Mutations in a nanobody directed against a rhizobial nodulation protein

The binder covered a helical surface of a nodulation protein from the Rhizobium/Agrobacterium group, where alanines and aromatic side chains lay among mostly acidic charged residues. All structures and binding effects described here were computed, and none was measured.

Target sequence: MSIVGRLISRFPHRELPIRRLLAQSAEFRAVCADYEEALAAMRHWQATNCDAKAKEYGAFASELEAEIVRMLDLSTEPKP

Starting nanobody (VHH) sequence: QVQLQESGGGLVQAGGSLRLSCAASGYTSSINIMGWYRQAPGKEREFVAAIVRAGRTRYADSVKGRFTISRDNAKNTVYLQMNSLKPEDTAVYYCAALDLGEDAFEYWGQGTQVTVSS

The two are predicted to dock like this:
């Protein structure tokens, strides 16, 4: 699944700002890449039955997801 | 294959600082997450810090505000700056690298001793 598809599945009402930020913002692409890496690490540790490590990387992914949401919210904020 | 080499351990007085390095060599192109773990005598190995390729970091609560992880992707090297060291930080520190290529694999260094005297 592509990063675009994953983000739209997670945030189905945010497709346009997701596509806009992915096209326009290197910072947004970097946060999304880090998010994908944290999810992959979490899945790796789940598959090897290391629950404590899986929980660590799950928490990391949640923090990165919150950052993604903040960036999406800022991108739709009306200018004064 | 990936080889991890830690350096920078040693003896330091409480309140002092130490900087650990871990250089990765070999087929490093799919290493995405690097980190530090530590093991004190008679205790289980515990998480210290991790950093992803683009630079986001995570720390154990016991080291937040005192330790800083960083990486140099051009050198495939991760660093741990340890400030305000306490005797409780005494342990063998291990570098780890997670390769998320075709088959996920975790690499470990041999460890470097850090001893903090009171």
């Amino acid at each position: 699944m592509s990063i675009v598809g994953r983000l739209i599945s997670r945030f189905p009402h945010r497709e346009l700002p997701i596509r806009r930020l992915l096209a326009q913002s290197a910072e947004f692409r970097a946060v999304c890449a880090d998010y994908e890496e944290a999810l992959a690490a979490m899945r790796h540790w789940q598959a090897t039955n290391c629950d404590a490590k899986a929980k660590e990387y799950g928490a990391f992914a949640s923090e990165l997801e919150a950052e993604i949401v903040r960036m999406l919210d800022l991108s739709t904020e009306p200018k004064p | 294959q990936v080889q991890l080499q830690e350096s920078g351990g040693g003896l330091v007085q409480a309140g002092g600082s130490l900087r650990l390095s871990c250089a990765a060599s070999g087929y490093t192109s799919s290493i995405n997450i690097m980190g530090w773990y530590r093991q004190a005598p008679g205790k289980e190995r515990e998480f210290v810090a991790a950093i992803v390729r683009a630079g986001r970091t995570r720390y154990a609560d016991s080291v937040k505000g005192r330790f800083t992880i960083s990486r140099d992707n051009a050198k495939n090297t991760v660093y741990l700056q340890m400030n305000s060291l306490k005797p409780e930080d005494t342990a063998v520190y291990y570098c780890a690298a997670l390769d998320l290529g075709e088959d996920a694999f975790e690499y470990w260094g041999q460890g470097t001793q850090v001893t903090v005297s009171s």

Residues were numbered sequentially along each chain, without an antibody numbering scheme. Initially, the binder's CDR1 loop lay against target Glu37 and Tyr57, CDR2 against Asp34, Glu37, Phe60, Glu63 and Leu64, and CDR3 against Ala40, Ala41, His44, Trp45 and Lys53. Framework residues reached target Lys53 and Glu56. Each mutant was made from and compared with the template, meaning the best design up to that point.

The R56S mutant was predicted to bind far more tightly than the starting design. In CDR2, Arg56 had formed a salt bridge with target Asp34 and rested against Phe60 and Leu64. Ser56 instead hydrogen-bonded to Asp34 through both side chain and backbone, and binder Gly55 added a backbone bond to the same residue. The small hydroxyl side chain probably let the loop settle around the carboxylate, outweighing the lost charge pair. This mutant became the template.

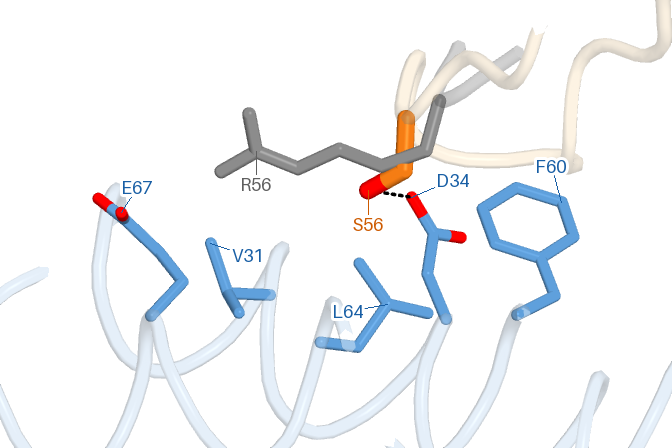
R56S beside target Asp34, Phe60 and Leu64, with the old side chain in gray, the new one in orange and target residues in blue. Dashes in these pictures mark polar contacts in a single prediction; a bond that most other predictions lack is treated as absent in the text.

For L98V, predicted affinity fell sharply. Leu98, in CDR3, had nestled against target Ala41, Trp45 and Tyr57, whereas the valine mutant could not be placed reliably on the target. Valine is shorter and branches nearer the backbone, so it may have failed to reach this hydrophobic patch. The mutation was dropped.

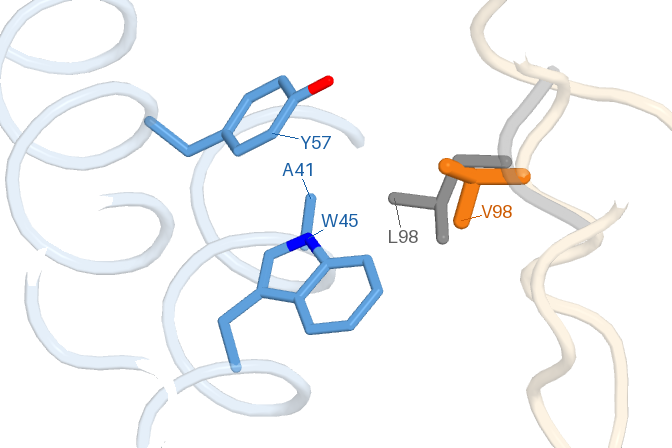
L98V with target Ala41, Trp45 and Tyr57.

In the L98F mutant, the modelled hold on the target was weaker. Phe98 retained the contact with target Tyr57 but lost those with Ala41 and Trp45. Since both a smaller and a larger hydrophobic residue fared worse, the site appeared to select for leucine's shape, and Leu98 was kept.

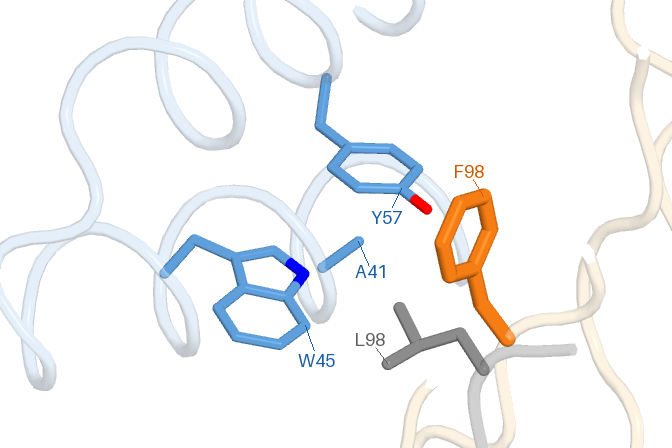
L98F with target Ala41, Trp45 and Tyr57.

When G55P+S56P+L100F+A104L was introduced, predicted binding declined steeply, and no dependable complex emerged. In the template, Gly55 and Ser56 had bonded to target Asp34, Leu100 had covered Ala40, Ala41 and His44, and Ala104 had touched His44. Proline lacks a backbone amide hydrogen and may have disrupted the bonds to Asp34, although the two bulkier CDR3 residues could also have contributed. The template was retained.

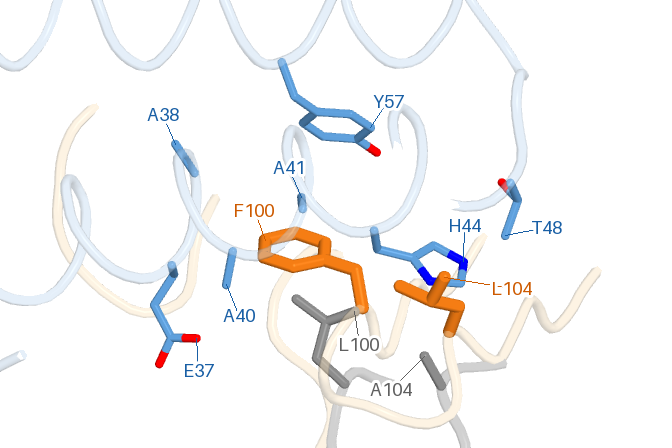
L100F and A104L near target Ala40, Ala41 and His44, with the mutant laid onto the template's pose.

N32L+R53G+L98V+L100N was classed as strongly affinity-lowering in the prediction and was discarded. Its position on the target was uncertain. The mutations removed the side chains that had engaged target Glu37, by a hydrogen bond from Asn32 in CDR1 and a salt bridge from Arg53 in CDR2, and placed a polar amide where Leu100 had met the alanines. L98V had been very unfavorable alone, so the cost of the other mutations could not be judged.

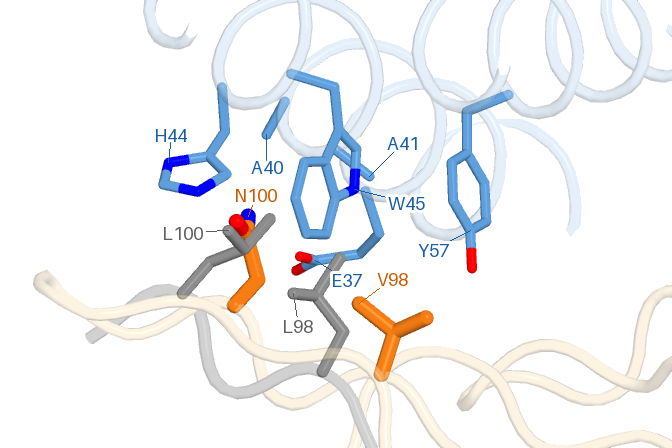
L100N and L98V with target Ala40, Ala41, His44, Trp45 and Tyr57.

Relative to the template, V52I+S56Y was expected to bind far more weakly and was set aside. Val52, in CDR2, had sat against target Asp34, Glu37 and Phe60, near the bonds from Ser56 to Asp34. The mutant yielded no trustworthy binding arrangement. Both replacements added bulk, which suggested crowding around Asp34, though neither was tested alone.

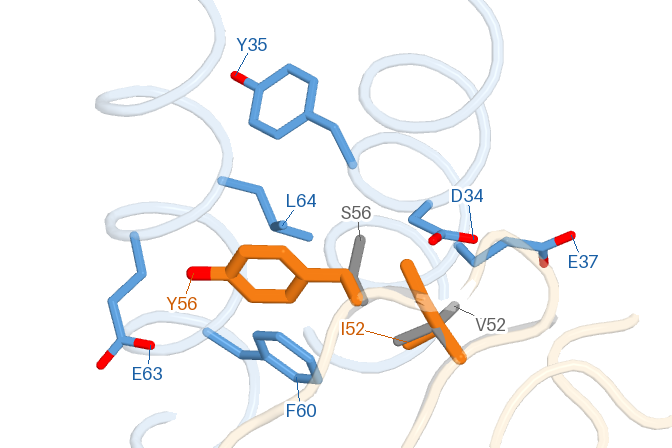
S56Y and V52I near target Asp34, Glu37 and Phe60, with the mutant laid onto the template's pose.

With L100F+E106S, computed affinity went down. Phe100 still covered target Ala40 and Ala41 but no longer reached His44. Ser106, in CDR3, stayed against Trp45 but could not form the salt bridge that Glu106 had made with Lys53. New contacts from binder Ile33 to Glu37 and from Trp108 to Lys53 apparently did not compensate. Either mutation could have been responsible, and neither was kept.

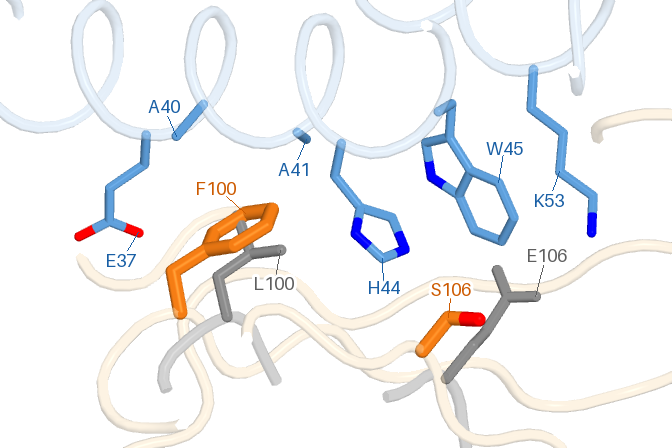
L100F and E106S with target Ala40, Ala41, His44, Trp45 and Lys53.

The S56R+F105Y mutant had a much weaker predicted hold, and its placement on the target was unresolved. Phe105, in CDR3, had made no persistent target contact, whereas Ser56 had bonded to Asp34. The return of arginine was the likelier cause, given the earlier result for R56S alone, but a contribution from Tyr105 could not be excluded. The template was unchanged.

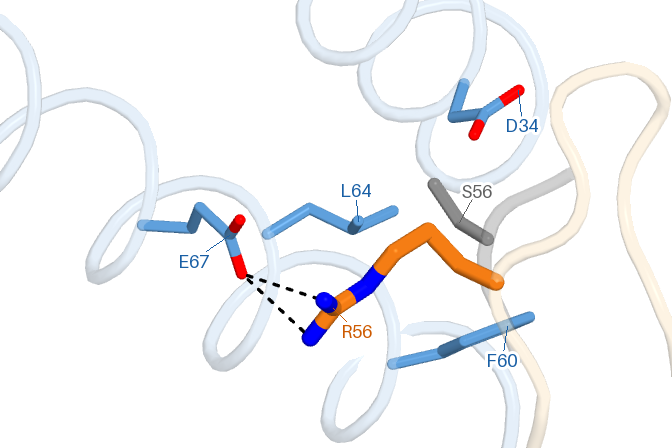
S56R with target Asp34, Phe60, Leu64 and Glu67.

On introduction of N32D, predicted binding improved. Asn32 had hydrogen-bonded to target Glu37; Asp32 remained against that residue but lost the bond and brought two negative charges close together. Binder Leu98 also lost contact with Trp45. These changes would ordinarily be unfavorable, so the contacts did not explain the gain. The mutant became the template.

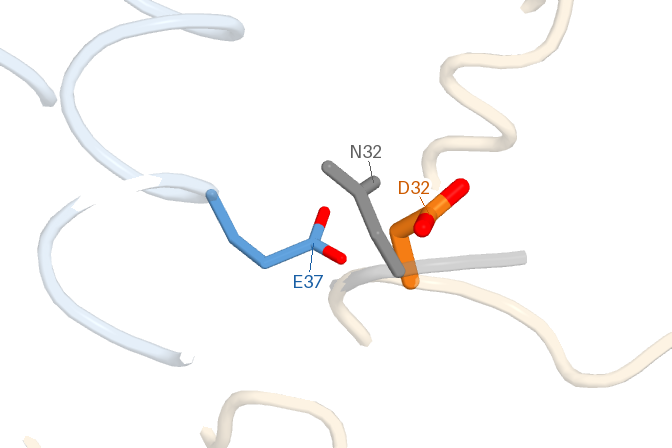
N32D beside target Glu37.

The prediction marked R53P+L100I as strongly affinity-lowering, and it was not carried forward. Arg53 had formed a salt bridge with target Glu37, and Leu100 had lain over Ala40 and Ala41. No reliable complex was obtained for the mutant. Proline removed the charge and constrained the CDR2 backbone, a plausible cause, but the altered branching of Ile100 may also have mattered.

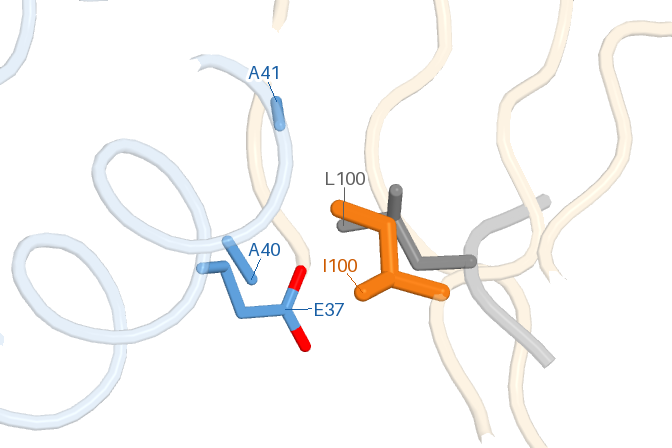
L100I with target Glu37, Ala40 and Ala41.

V52A+F105Y was predicted to bind more tightly than the template and replaced it. Ala52 kept valine's contacts with target Asp34 and Phe60 but gave up Glu37. Around it, binder Ile33 gained contact with Glu37, Ala50 reached Phe60, and the Arg53 backbone hydrogen-bonded to Glu37. Tyr105, like Phe105, made no lasting target contact. The smaller residue at position 52 may have allowed a closer approach, although the two mutations were not separated.

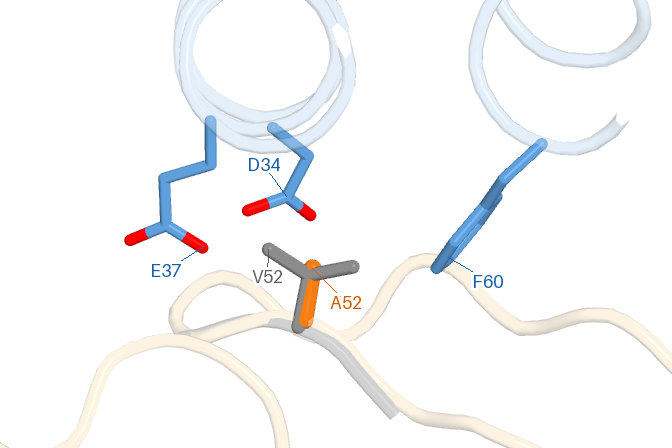
V52A with target Asp34, Glu37 and Phe60.

For G101S, computed affinity stayed about level. Neither glycine nor serine at this CDR3 position made sustained contact with the target, consistent with a site that tolerated a small change. The template kept Gly101.

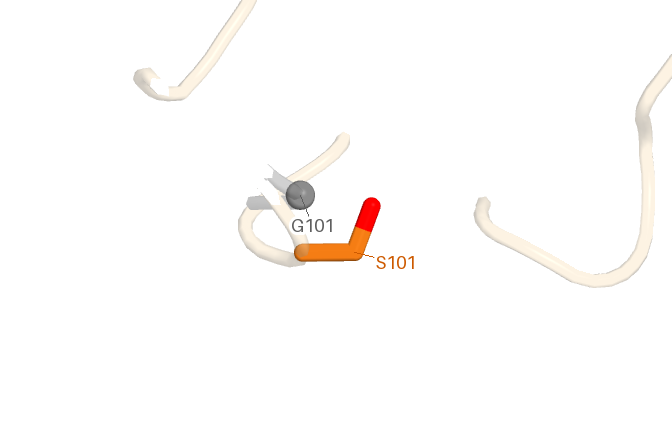
G101S, with no target residue near enough to be drawn.

In D32N+S56R, the modelled hold was weaker, and the template was retained. Asn32 recovered its hydrogen bond to target Glu37. Arg56 formed salt bridges with Glu27 and Glu67 and kept a backbone bond to Asp34, but serine's side-chain bond to Asp34 was gone, and both position 56 and binder Ala50 lost contact with Phe60. Each mutation reversed an earlier gain, and the added salt bridges evidently did not make up for this.

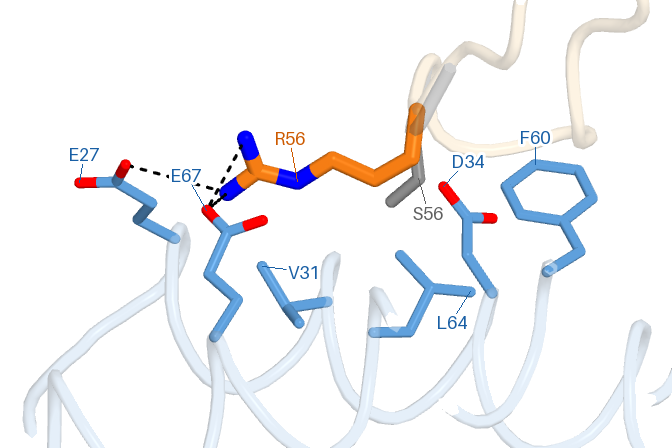
S56R with target Glu27, Asp34, Phe60 and Glu67.

When L100M+G101S+E102D+A104D was introduced, predicted binding improved, and all four CDR3 mutations entered the template. Met100 preserved leucine's contacts with target Ala40 and Ala41 and extended to Glu37. Ser101 and Asp102, like their predecessors, stayed clear of the target. Asp104 relinquished alanine's contact with His44, while binder Tyr105 now lay against His44 and Trp45, and Leu98 lost Ala41. Flexible methionine and the newly engaged aromatic ring could have improved the fit, but no single mutation could be credited.

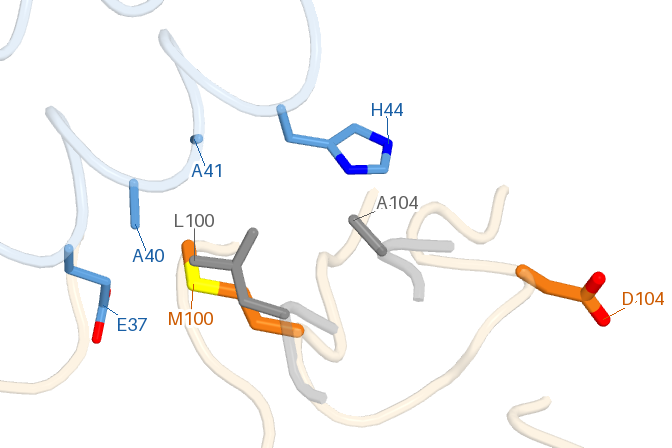
L100M and A104D with target Glu37, Ala40, Ala41 and His44.

A52M+Y105F was predicted to be strongly affinity-lowering and was discarded. Met52 added target Glu37 and Ala38 to alanine's contacts, and Phe105 added Ala41 to tyrosine's. However, binder Ile33 lost Glu37, Ala50 lost Phe60, and Arg53 lost a backbone bond to Asp34. These losses suggested that the long methionine pushed its neighbors away from the target, although removal of the tyrosine hydroxyl may have shared the cost.

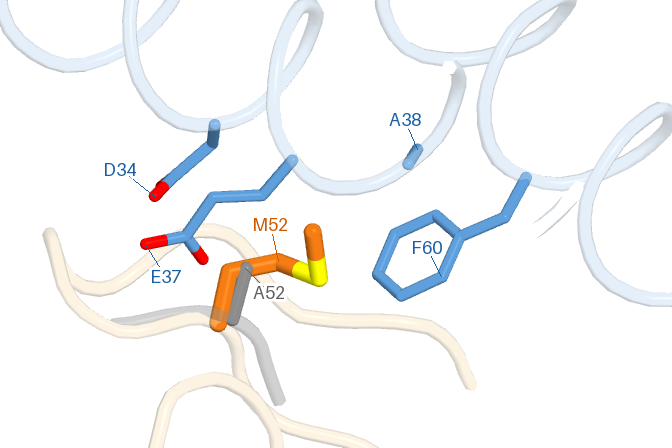
A52M with target Asp34, Glu37, Ala38 and Phe60.

Compared with the template, D32R+Y105W was expected to bind more weakly and was not adopted. Arg32 replaced the like-charge pairing at target Glu37 with a salt bridge to Asp34 and a hydrogen bond to the Ala30 backbone. Trp105 spread beyond His44 and Trp45 onto Ala40 and Ala41. Although some neighbors gained contacts, binder Ile33 lost Tyr57, Tyr37 lost Glu56, and Arg53 lost its backbone bond to Glu37. One or both larger side chains may have shifted the binder unfavorably.

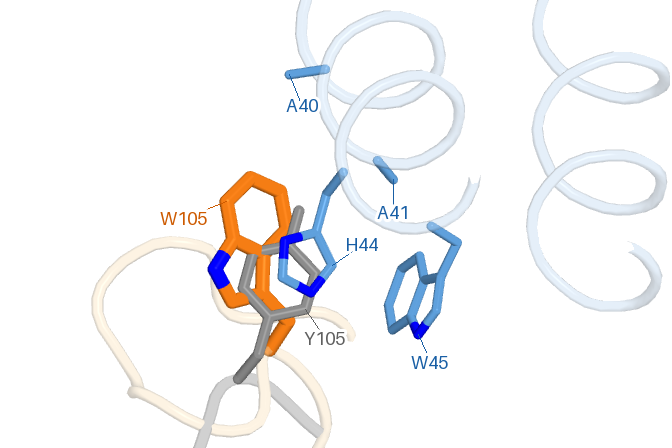
Y105W with target Ala40, Ala41, His44 and Trp45.

The best design overall carried N32D+V52A+R56S+L100M+G101S+E102D+A104D+F105Y. It was predicted to bind far more tightly than the starting nanobody, and its interface was modelled with confidence.

Final sequence: QVQLQESGGGLVQAGGSLRLSCAASGYTSSIDIMGWYRQAPGKEREFVAAIARAGSTRYADSVKGRFTISRDNAKNTVYLQMNSLKPEDTAVYYCAALDMSDDDYEYWGQGTQVTVSS

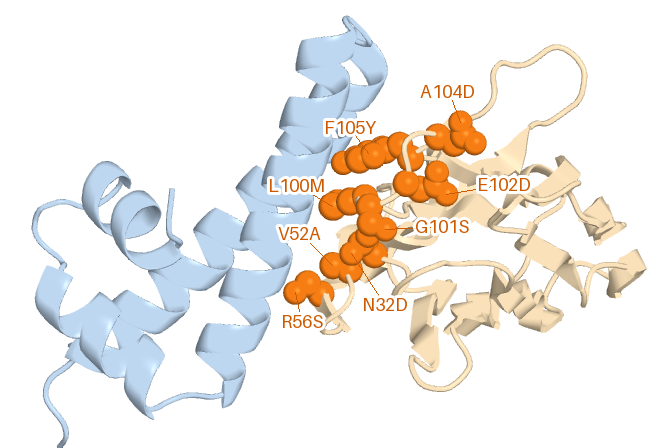
The whole final complex, with the target in pale blue, the binder in pale orange and side chains differing from the start as orange spheres.

Overall, the predictions favored a compact CDR2 wrapped around target Asp34, with backbone hydrogen bonds from binder residues 53 to 56 and a small hydroxyl side chain at 56. Alanine at 52 suited the space beside Asp34 and Phe60, though it was tested only in combination. Aspartate was preferred to asparagine at 32, for reasons the contacts left unexplained. In CDR3, the favored set was leucine at 98 against target Tyr57, flexible hydrophobic methionine at 100 over Ala40 and Ala41, and tyrosine at 105 against His44 and Trp45, with the last two supported only by combined mutants. Salt bridges from binder Arg58 to Glu63 and from Glu106 to Lys53 flanked the interface, while positions 101 and 102 stayed outside it.

The predictions argued against arginine at 56 and valine or phenylalanine at 98. Less directly, they also disfavored proline in CDR2, larger residues at 52, and removal of Arg53 or Glu106. Despite the acidic surface, added arginines brought no predicted benefit, and a close fit appeared to matter more than extra charge pairs.